Antibody Fv design against a DUF2442 domain-containing protein from Verrucomicrobiales

Target sequence: MSTTLDTTQPTLQDCEVACLRVTEDFRLSLRFRDGLVAELDFRDDLAEDHGPMSEPLRDPAYFAQVAIEDGVLVWPHGYDIDPVTLHTWARQGYIA

Starting Fv, numbered sequentially along each chain: VH: EVQLVQSGAEVKKPGSSVKVSCKASGYTFTLYRIHWVRQAPGQGLEWIGYISTYNGNTKYAQKFQGRVTLTSDKSTSTAYMELSSLRSEDTAVYYCARYRSYSVYKQVWGQGTTVTVSS VL: DIQMTQSPSSLSASVGDRVTITCRASEHISNKLSWYQQKPGKVPKLLIYNANYLIEGVPSRFSGSGSGTDFTLTISSLQPEDVATYYCQHFDSYSWTFGQGTRLEIK

A model of the two together, with the target as the first chain:
């Protein structure tokens, strides 16, 4: 039985991404080290202006180049997502 | 095994420059910024700046603006810090550390390079 | 620039004591604060990320708390191997700022 059922704050280790699949344009299926599985849609978040580092991600072909490095989602130019934030989004089922 | 290996100790005269290297291995060099931090004897940690190894962009702490230049070479996976117009108060151990732009989750530090500025 | 002020600058405590170190930011930094341990002759090690997230392998006697401007590192029961200098650090995507450090010794 995984320890994914937790009403308290996850550890940083819990928030590491174990598996990643791009399922559709701007859409990721994720599994975390604590066993949490979620699918997140980044389309609306990427439409907002988060500065020049996020702009390349608006190209779906480039977005699909995401990888896992040390449990963190990263893109080739060095953009990454804070793993605690990503885990929070995954638990709630949407990006906010 | 992720490693940052720094160049050896330097002894310099006031007014000169020093260039410290930081050779990265075991990871994709362009995915992490390289930060530089120094520590004078008996003193605390002091951030110098960072370089994006992807595009060469830099940010320097105000104290070092105008005296520090950070560079990197993708082909050798090596970052460099050059500090000019050296003074005795620049005597310190200089560290490189890899870091990401939006997360702090895993860091690797170089072993440090002692720079001694003596009159 | 944001300034980070640690308190105390140094302290001595006995094995088993509860130790508290504080860090104050000159302006609101949300939870963007890390705690580092640096043992003599060693590189700094990250202990706590985002104010209260314990890094893997760090003993559970270490904890962090706080948000906004006032932050605390607590060692619930001091051990001999905890002799070190402790630093808080504000971080964001553009810069780092370290506190001046707190030197911790065993009596």

All structures, and the effect of each sequence change, were predicted rather than measured.

1. Heavy-chain R100V, Y105F and K106E were together computed to be unfavorable. In the parent sequence, heavy-chain Arg100 and Lys106 formed salt bridges with target Asp80 and Glu16, respectively, and heavy-chain Tyr105 lay against target Glu16, Val72 and Pro83. The candidate could not be placed reliably. Removing positive charge beside acidic residues was a plausible cause, although no change was isolated.

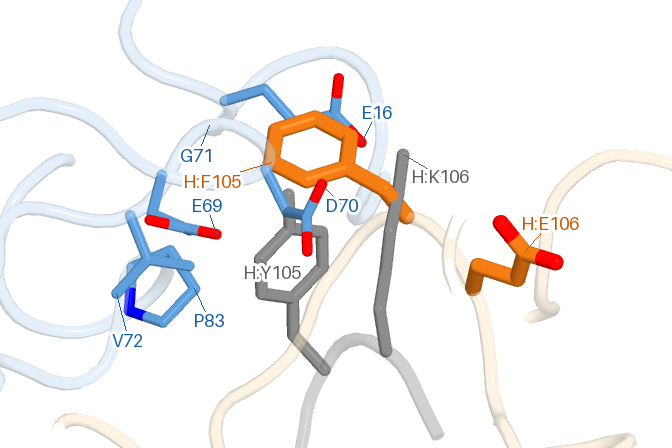
Heavy-chain Y105F and K106E overlaid on the parent pose near target Glu16, Asp70 and Pro83, with old side chains gray, new ones orange and target residues blue. In every panel, a dashed line is a polar contact in that particular model; only those that persist from model to model count as bonds in the text.

2. Combining heavy-chain Y102H and V104F with light-chain N52A was computed to be strongly favorable, and this became the parent sequence. Heavy-chain His102 kept the tyrosine's contacts with target Tyr79 and Asp80, adding packing against Asp80 and a hydrogen bond to its backbone. Heavy-chain Arg100 switched its salt bridge from target Asp80 to Glu69. The other two changed positions made little or no target contact, which pointed to the histidine without establishing its share.

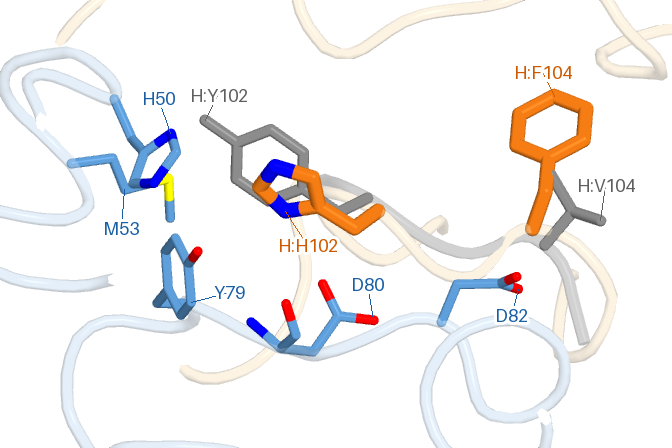
Heavy-chain Y102H and V104F, with target Met53, Tyr79 and Asp80.

3. Heavy-chain Y54V was computed to be strongly unfavorable. The CDR-H2 tyrosine had rested against target Pro76 and His77, and with valine the binding arrangement became uncertain. Aromatic rings pack well against proline and histidine, and valine probably lacked the necessary reach and flat surface.

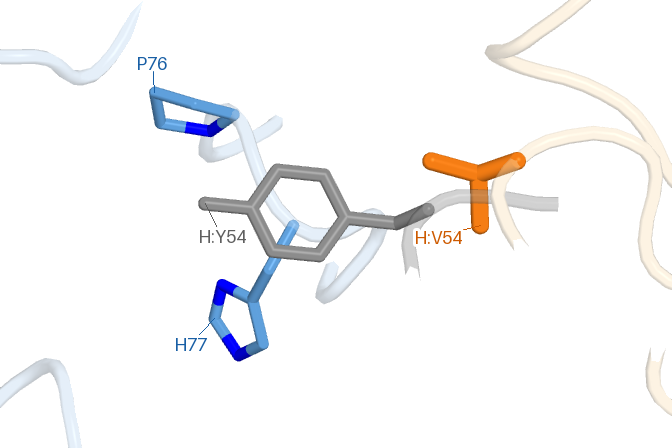
Heavy-chain Y54V beside target Pro76 and His77.

4. For light-chain Y53W, the computed effect was strongly unfavorable. The tyrosine had contacted target Gln9, Leu12 and Val84, whereas tryptophan exchanged Leu12 for Pro10. Heavy-chain Arg100 also lost its hydrogen bond to the backbone of target Glu69. The larger ring may have fitted this patch poorly and shifted the wider interface.

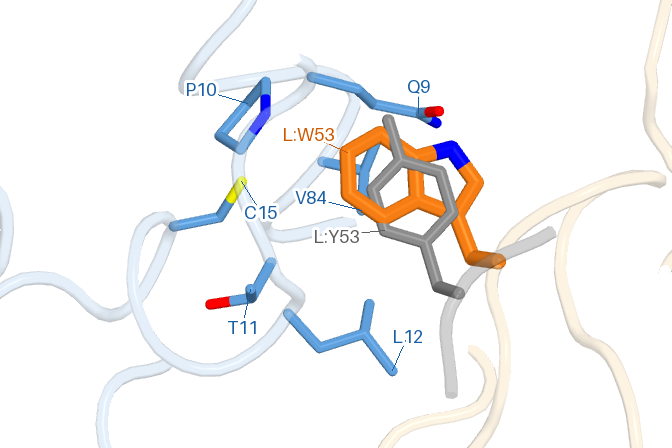
Light-chain Y53W among target Gln9, Pro10, Leu12 and Val84.

5. The candidate carrying heavy-chain Y32N was computed to be highly unfavorable. The tyrosine had both packed against and hydrogen-bonded to target Glu69, and no dependable placement emerged without it. Asparagine can also donate hydrogen bonds, but was probably too short to substitute.

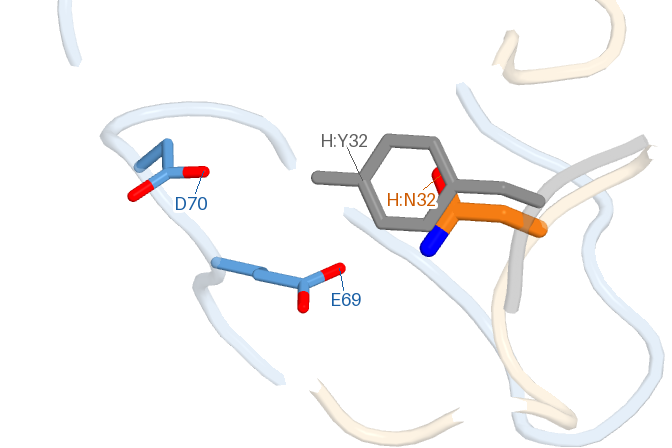
Heavy-chain Y32N near target Glu69 and Asp70.

6. Heavy-chain L31Y was computed to be unfavorable. Like leucine, tyrosine contacted target Glu69, Val74 and Pro76, so its bulk brought no new partner. Meanwhile, heavy-chain Tyr32 lost its hydrogen bond to target Glu69 and heavy-chain Ser101 left target Met53, suggesting that accommodating the ring disturbed other contacts.

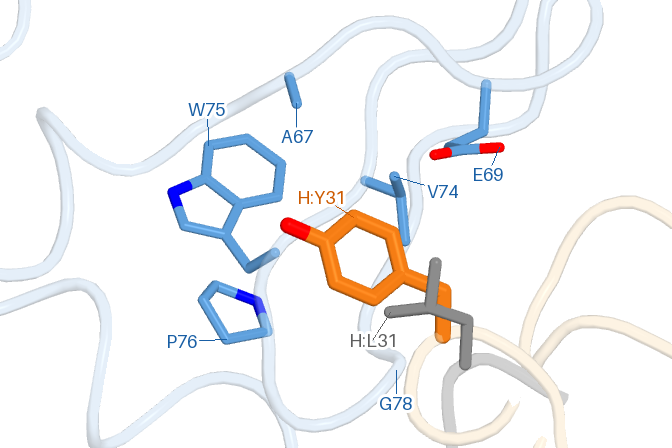
Heavy-chain L31Y with target Glu69, Val74 and Pro76.

7. Made together, heavy-chain Y54L, R100Q and S103D were computed to be strongly unfavorable, leaving no reliable model of the complex. The changes removed the ring beside target Pro76 and His77, neutralized the partner of target Glu69, and put a carboxylate where serine had hydrogen-bonded to target Asp80. Lost packing, lost attraction and charge repulsion could each have contributed.

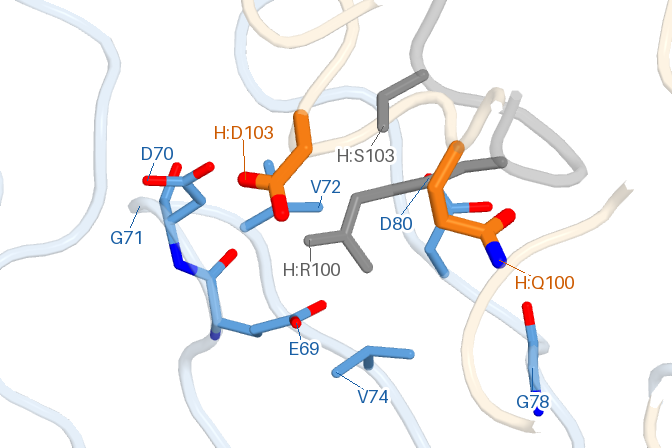
Heavy-chain R100Q and S103D overlaid on the parent pose near target Glu69, Val72 and Asp80.

8. The computed result of heavy-chain L31I was unfavorable. Isoleucine retained contact with target Glu69 and Val74 but traded Pro76 for Gly78, and heavy-chain Ser101 lost contact with target Met53. Branching closer to the backbone may have suited this surface less well in that parent sequence.

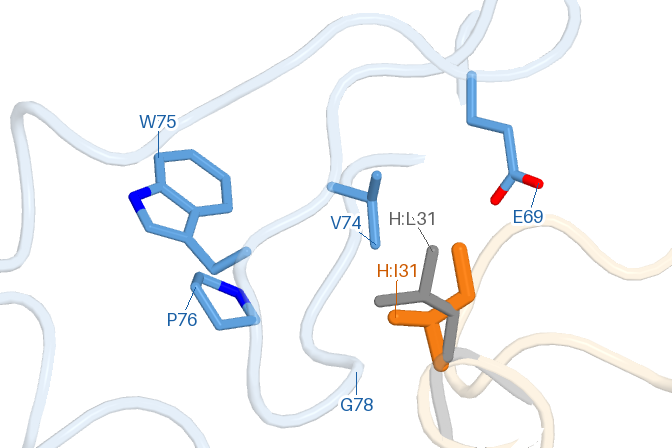
Heavy-chain L31I near target Glu69, Val74, Pro76 and Gly78.

9. Heavy-chain S101I was computed to be strongly favorable and was carried forward. Serine had touched target Met53 and hydrogen-bonded to Asp80 and the Gly78 backbone, while isoleucine only grazed these residues and Tyr79. The gains appeared nearby: heavy-chain Ser103 met target Val72 and hydrogen-bonded to the Ile81 backbone, and heavy-chain Lys106 bonded to the backbone of target Asp70. The branched side chain may have favored a better-fitting shape of CDR-H3.

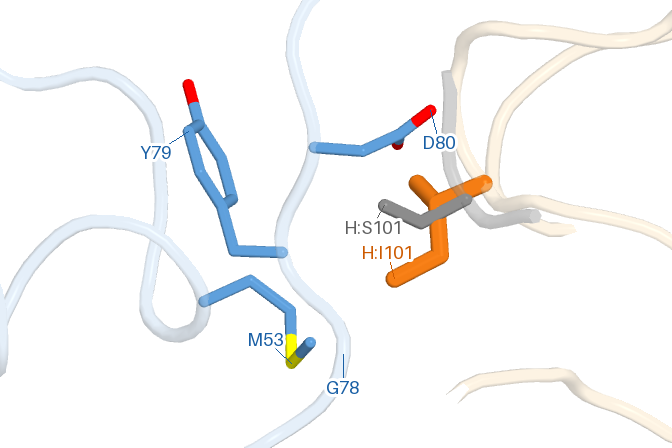
Heavy-chain S101I with target Met53, Gly78, Tyr79 and Asp80.

10. A candidate with heavy-chain I101S and H102N plus light-chain Y94H was computed to be strongly unfavorable. Heavy-chain Ser101 recovered its hydrogen bonds, but heavy-chain Ser103 lost target Val72 and Ile81, and heavy-chain Asn102 lacked the histidine's packing against target Tyr79. Light-chain position 94 had no consistent contact before or after. Given candidate 9, the return to serine probably contributed, though the changes were not separated here.

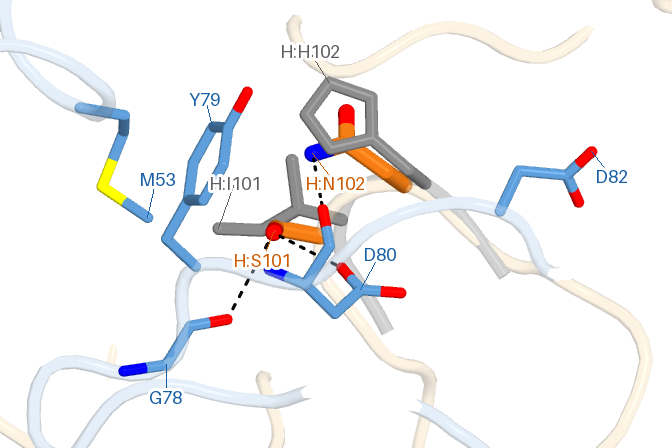
Heavy-chain H102N and I101S beside target Gly78, Tyr79 and Asp80.

11. Light-chain S95P, computed to be favorable, entered the parent sequence. Neither residue made lasting contact with the target. Elsewhere, light-chain Tyr53 gained target Thr11, while heavy-chain Leu31 lost target Glu69, Val74 and Pro76. Proline may have stiffened CDR-L3, but the contacts did not explain the improvement.

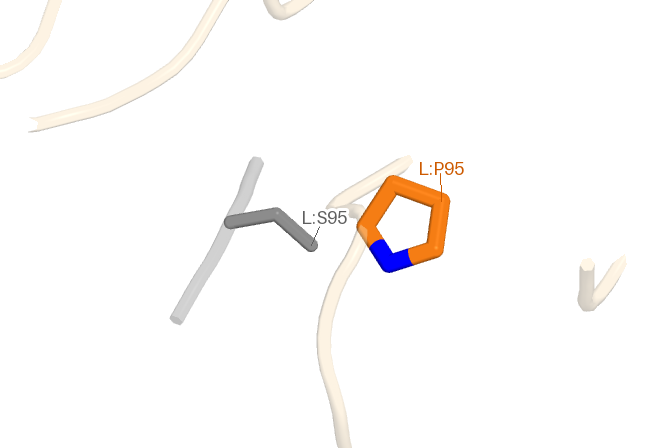
Light-chain S95P, with no target residue close enough to be shown.

12. Heavy-chain I101V was computed to be roughly neutral and was not adopted. Valine preserved the backbone hydrogen bond to target Asp80 and added contact with Met53. Both side chains are hydrophobic and branch at the beta carbon, which suggested that this character mattered more than exact length.

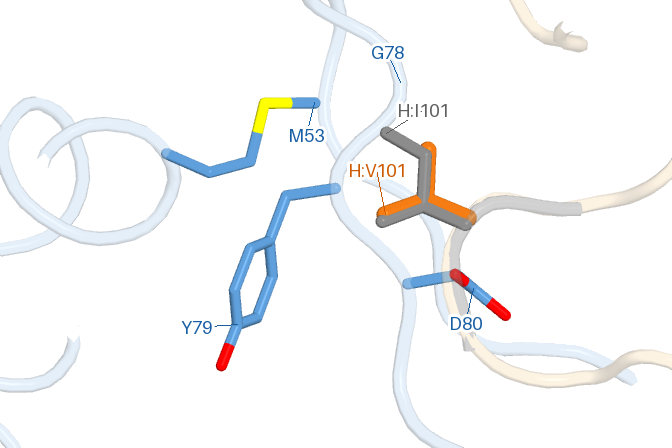
Heavy-chain I101V near target Met53 and Asp80.

13. With heavy-chain R100H, the computed outcome was unfavorable. Arginine had formed a salt bridge with target Glu69 and lain along Val74 and Asp80. Histidine contacted target Val72 and Asp80 but made no salt bridge, probably because it is shorter and mostly uncharged. Heavy-chain Tyr32 regained contact with target Glu69, without making up the difference.

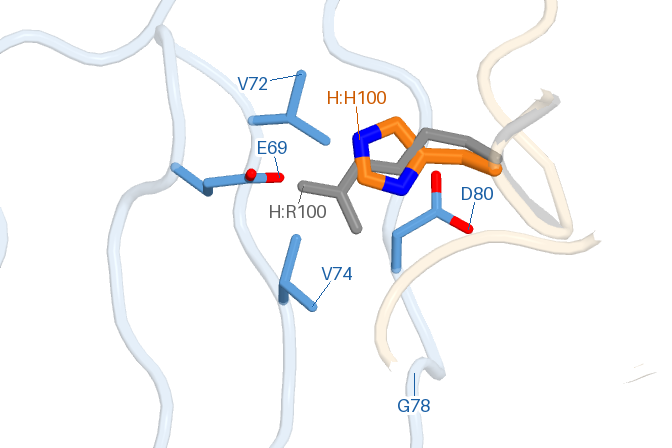
Heavy-chain R100H among target Glu69, Val72, Val74 and Asp80.

14. Heavy-chain R100G was computed to be strongly unfavorable. Glycine gave up the salt bridge to target Glu69 and the packing against Val74, and scarcely reached Asp80. The larger penalty than with histidine suggested that bulk counted as well as charge, though glycine may also have loosened the loop.

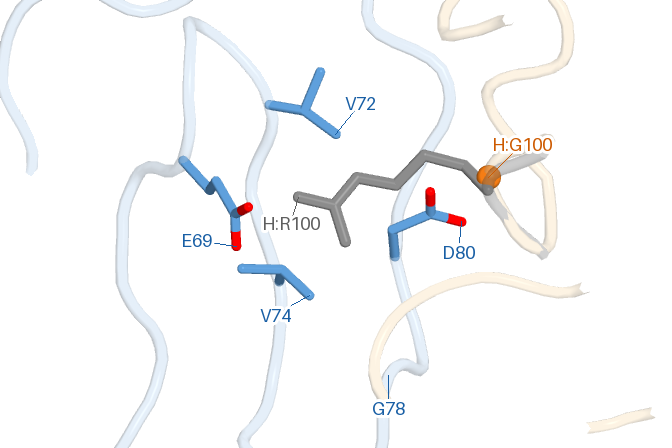
Heavy-chain R100G with target Glu69, Val74 and Asp80.

15. Heavy-chain S103A made little computed difference, so the parent sequence stood. Alanine kept the packing against target Val72 and the backbone hydrogen bond to Asp80, but lost the hydroxyl's bonds to target Asp80 and Ile81. Heavy-chain His102 gained a hydrogen bond to target Asp80, perhaps compensating. The hydroxyl seemed dispensable, so its bond to Ile81 was unlikely to explain candidate 9 alone.

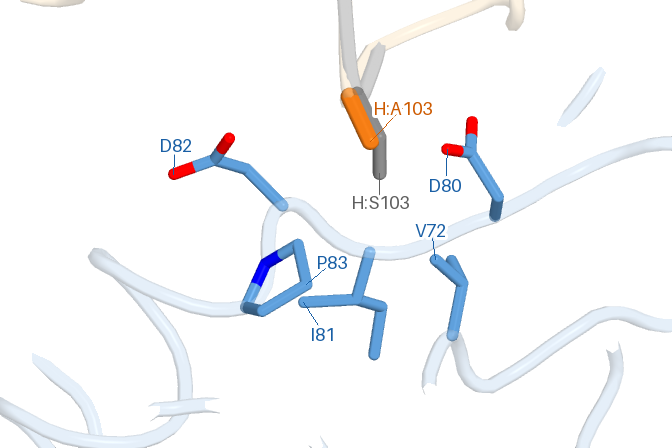
Heavy-chain S103A beside target Val72, Asp80 and Ile81.

16. Heavy-chain L31I, repeated in the newer parent sequence, was computed to be about neutral and was not kept. Leucine and isoleucine both rested against target Gly78. Unlike in candidate 8, there was no contact with target Pro76 to lose, which may explain why the same change fared differently.

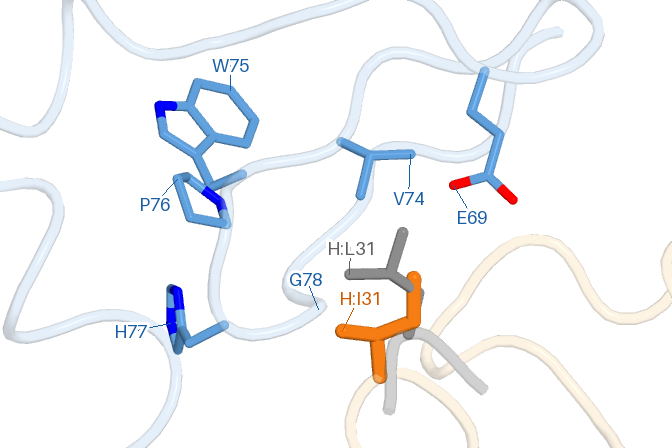
Heavy-chain L31I with target Val74, Pro76 and Gly78.

The best design was candidate 11, carrying heavy-chain S101I, Y102H and V104F and light-chain N52A and S95P. It was computed to be far more favorable than the start, with a confidently predicted interface.

Final sequence: VH: EVQLVQSGAEVKKPGSSVKVSCKASGYTFTLYRIHWVRQAPGQGLEWIGYISTYNGNTKYAQKFQGRVTLTSDKSTSTAYMELSSLRSEDTAVYYCARYRIHSFYKQVWGQGTTVTVSS VL: DIQMTQSPSSLSASVGDRVTITCRASEHISNKLSWYQQKPGKVPKLLIYNAAYLIEGVPSRFSGSGSGTDFTLTISSLQPEDVATYYCQHFDSYPWTFGQGTRLEIK

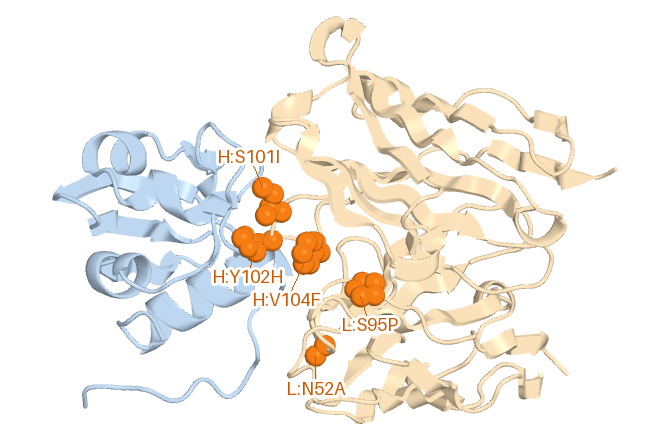
The final complex, with the target pale blue, the binder pale orange and side chains that differ from the start as orange spheres.

The predictions favored a CDR-H3 that ran along target Asp80, holding it through backbone hydrogen bonds from heavy-chain positions 101 to 103. Isoleucine or valine suited position 101, and serine or alanine suited 103. Histidine at 102 packed against target Tyr79, although it was never tested alone. Long, positively charged side chains flanked this stretch, with heavy-chain Arg100 pairing with target Glu69 and heavy-chain Lys106 with target Glu16 and Asp70.

Around that core, the predictions favored keeping heavy-chain Tyr54 against target His77, light-chain Tyr53 against target Leu12 and Val84, and heavy-chain Tyr32, although its contact with target Glu69 came and went. Heavy-chain Tyr105 and light-chain Tyr49 also lay against target Leu12, but neither was changed on its own. Leucine was never bettered at heavy-chain position 31. For predicted binding, the changes to avoid were shrinking heavy-chain Tyr32 or Tyr54, enlarging light-chain Tyr53 or heavy-chain Leu31, and taking charge or bulk from heavy-chain Arg100. Acidic residues in CDR-H3 also looked ill suited to this acidic surface, though that evidence came only from combined changes.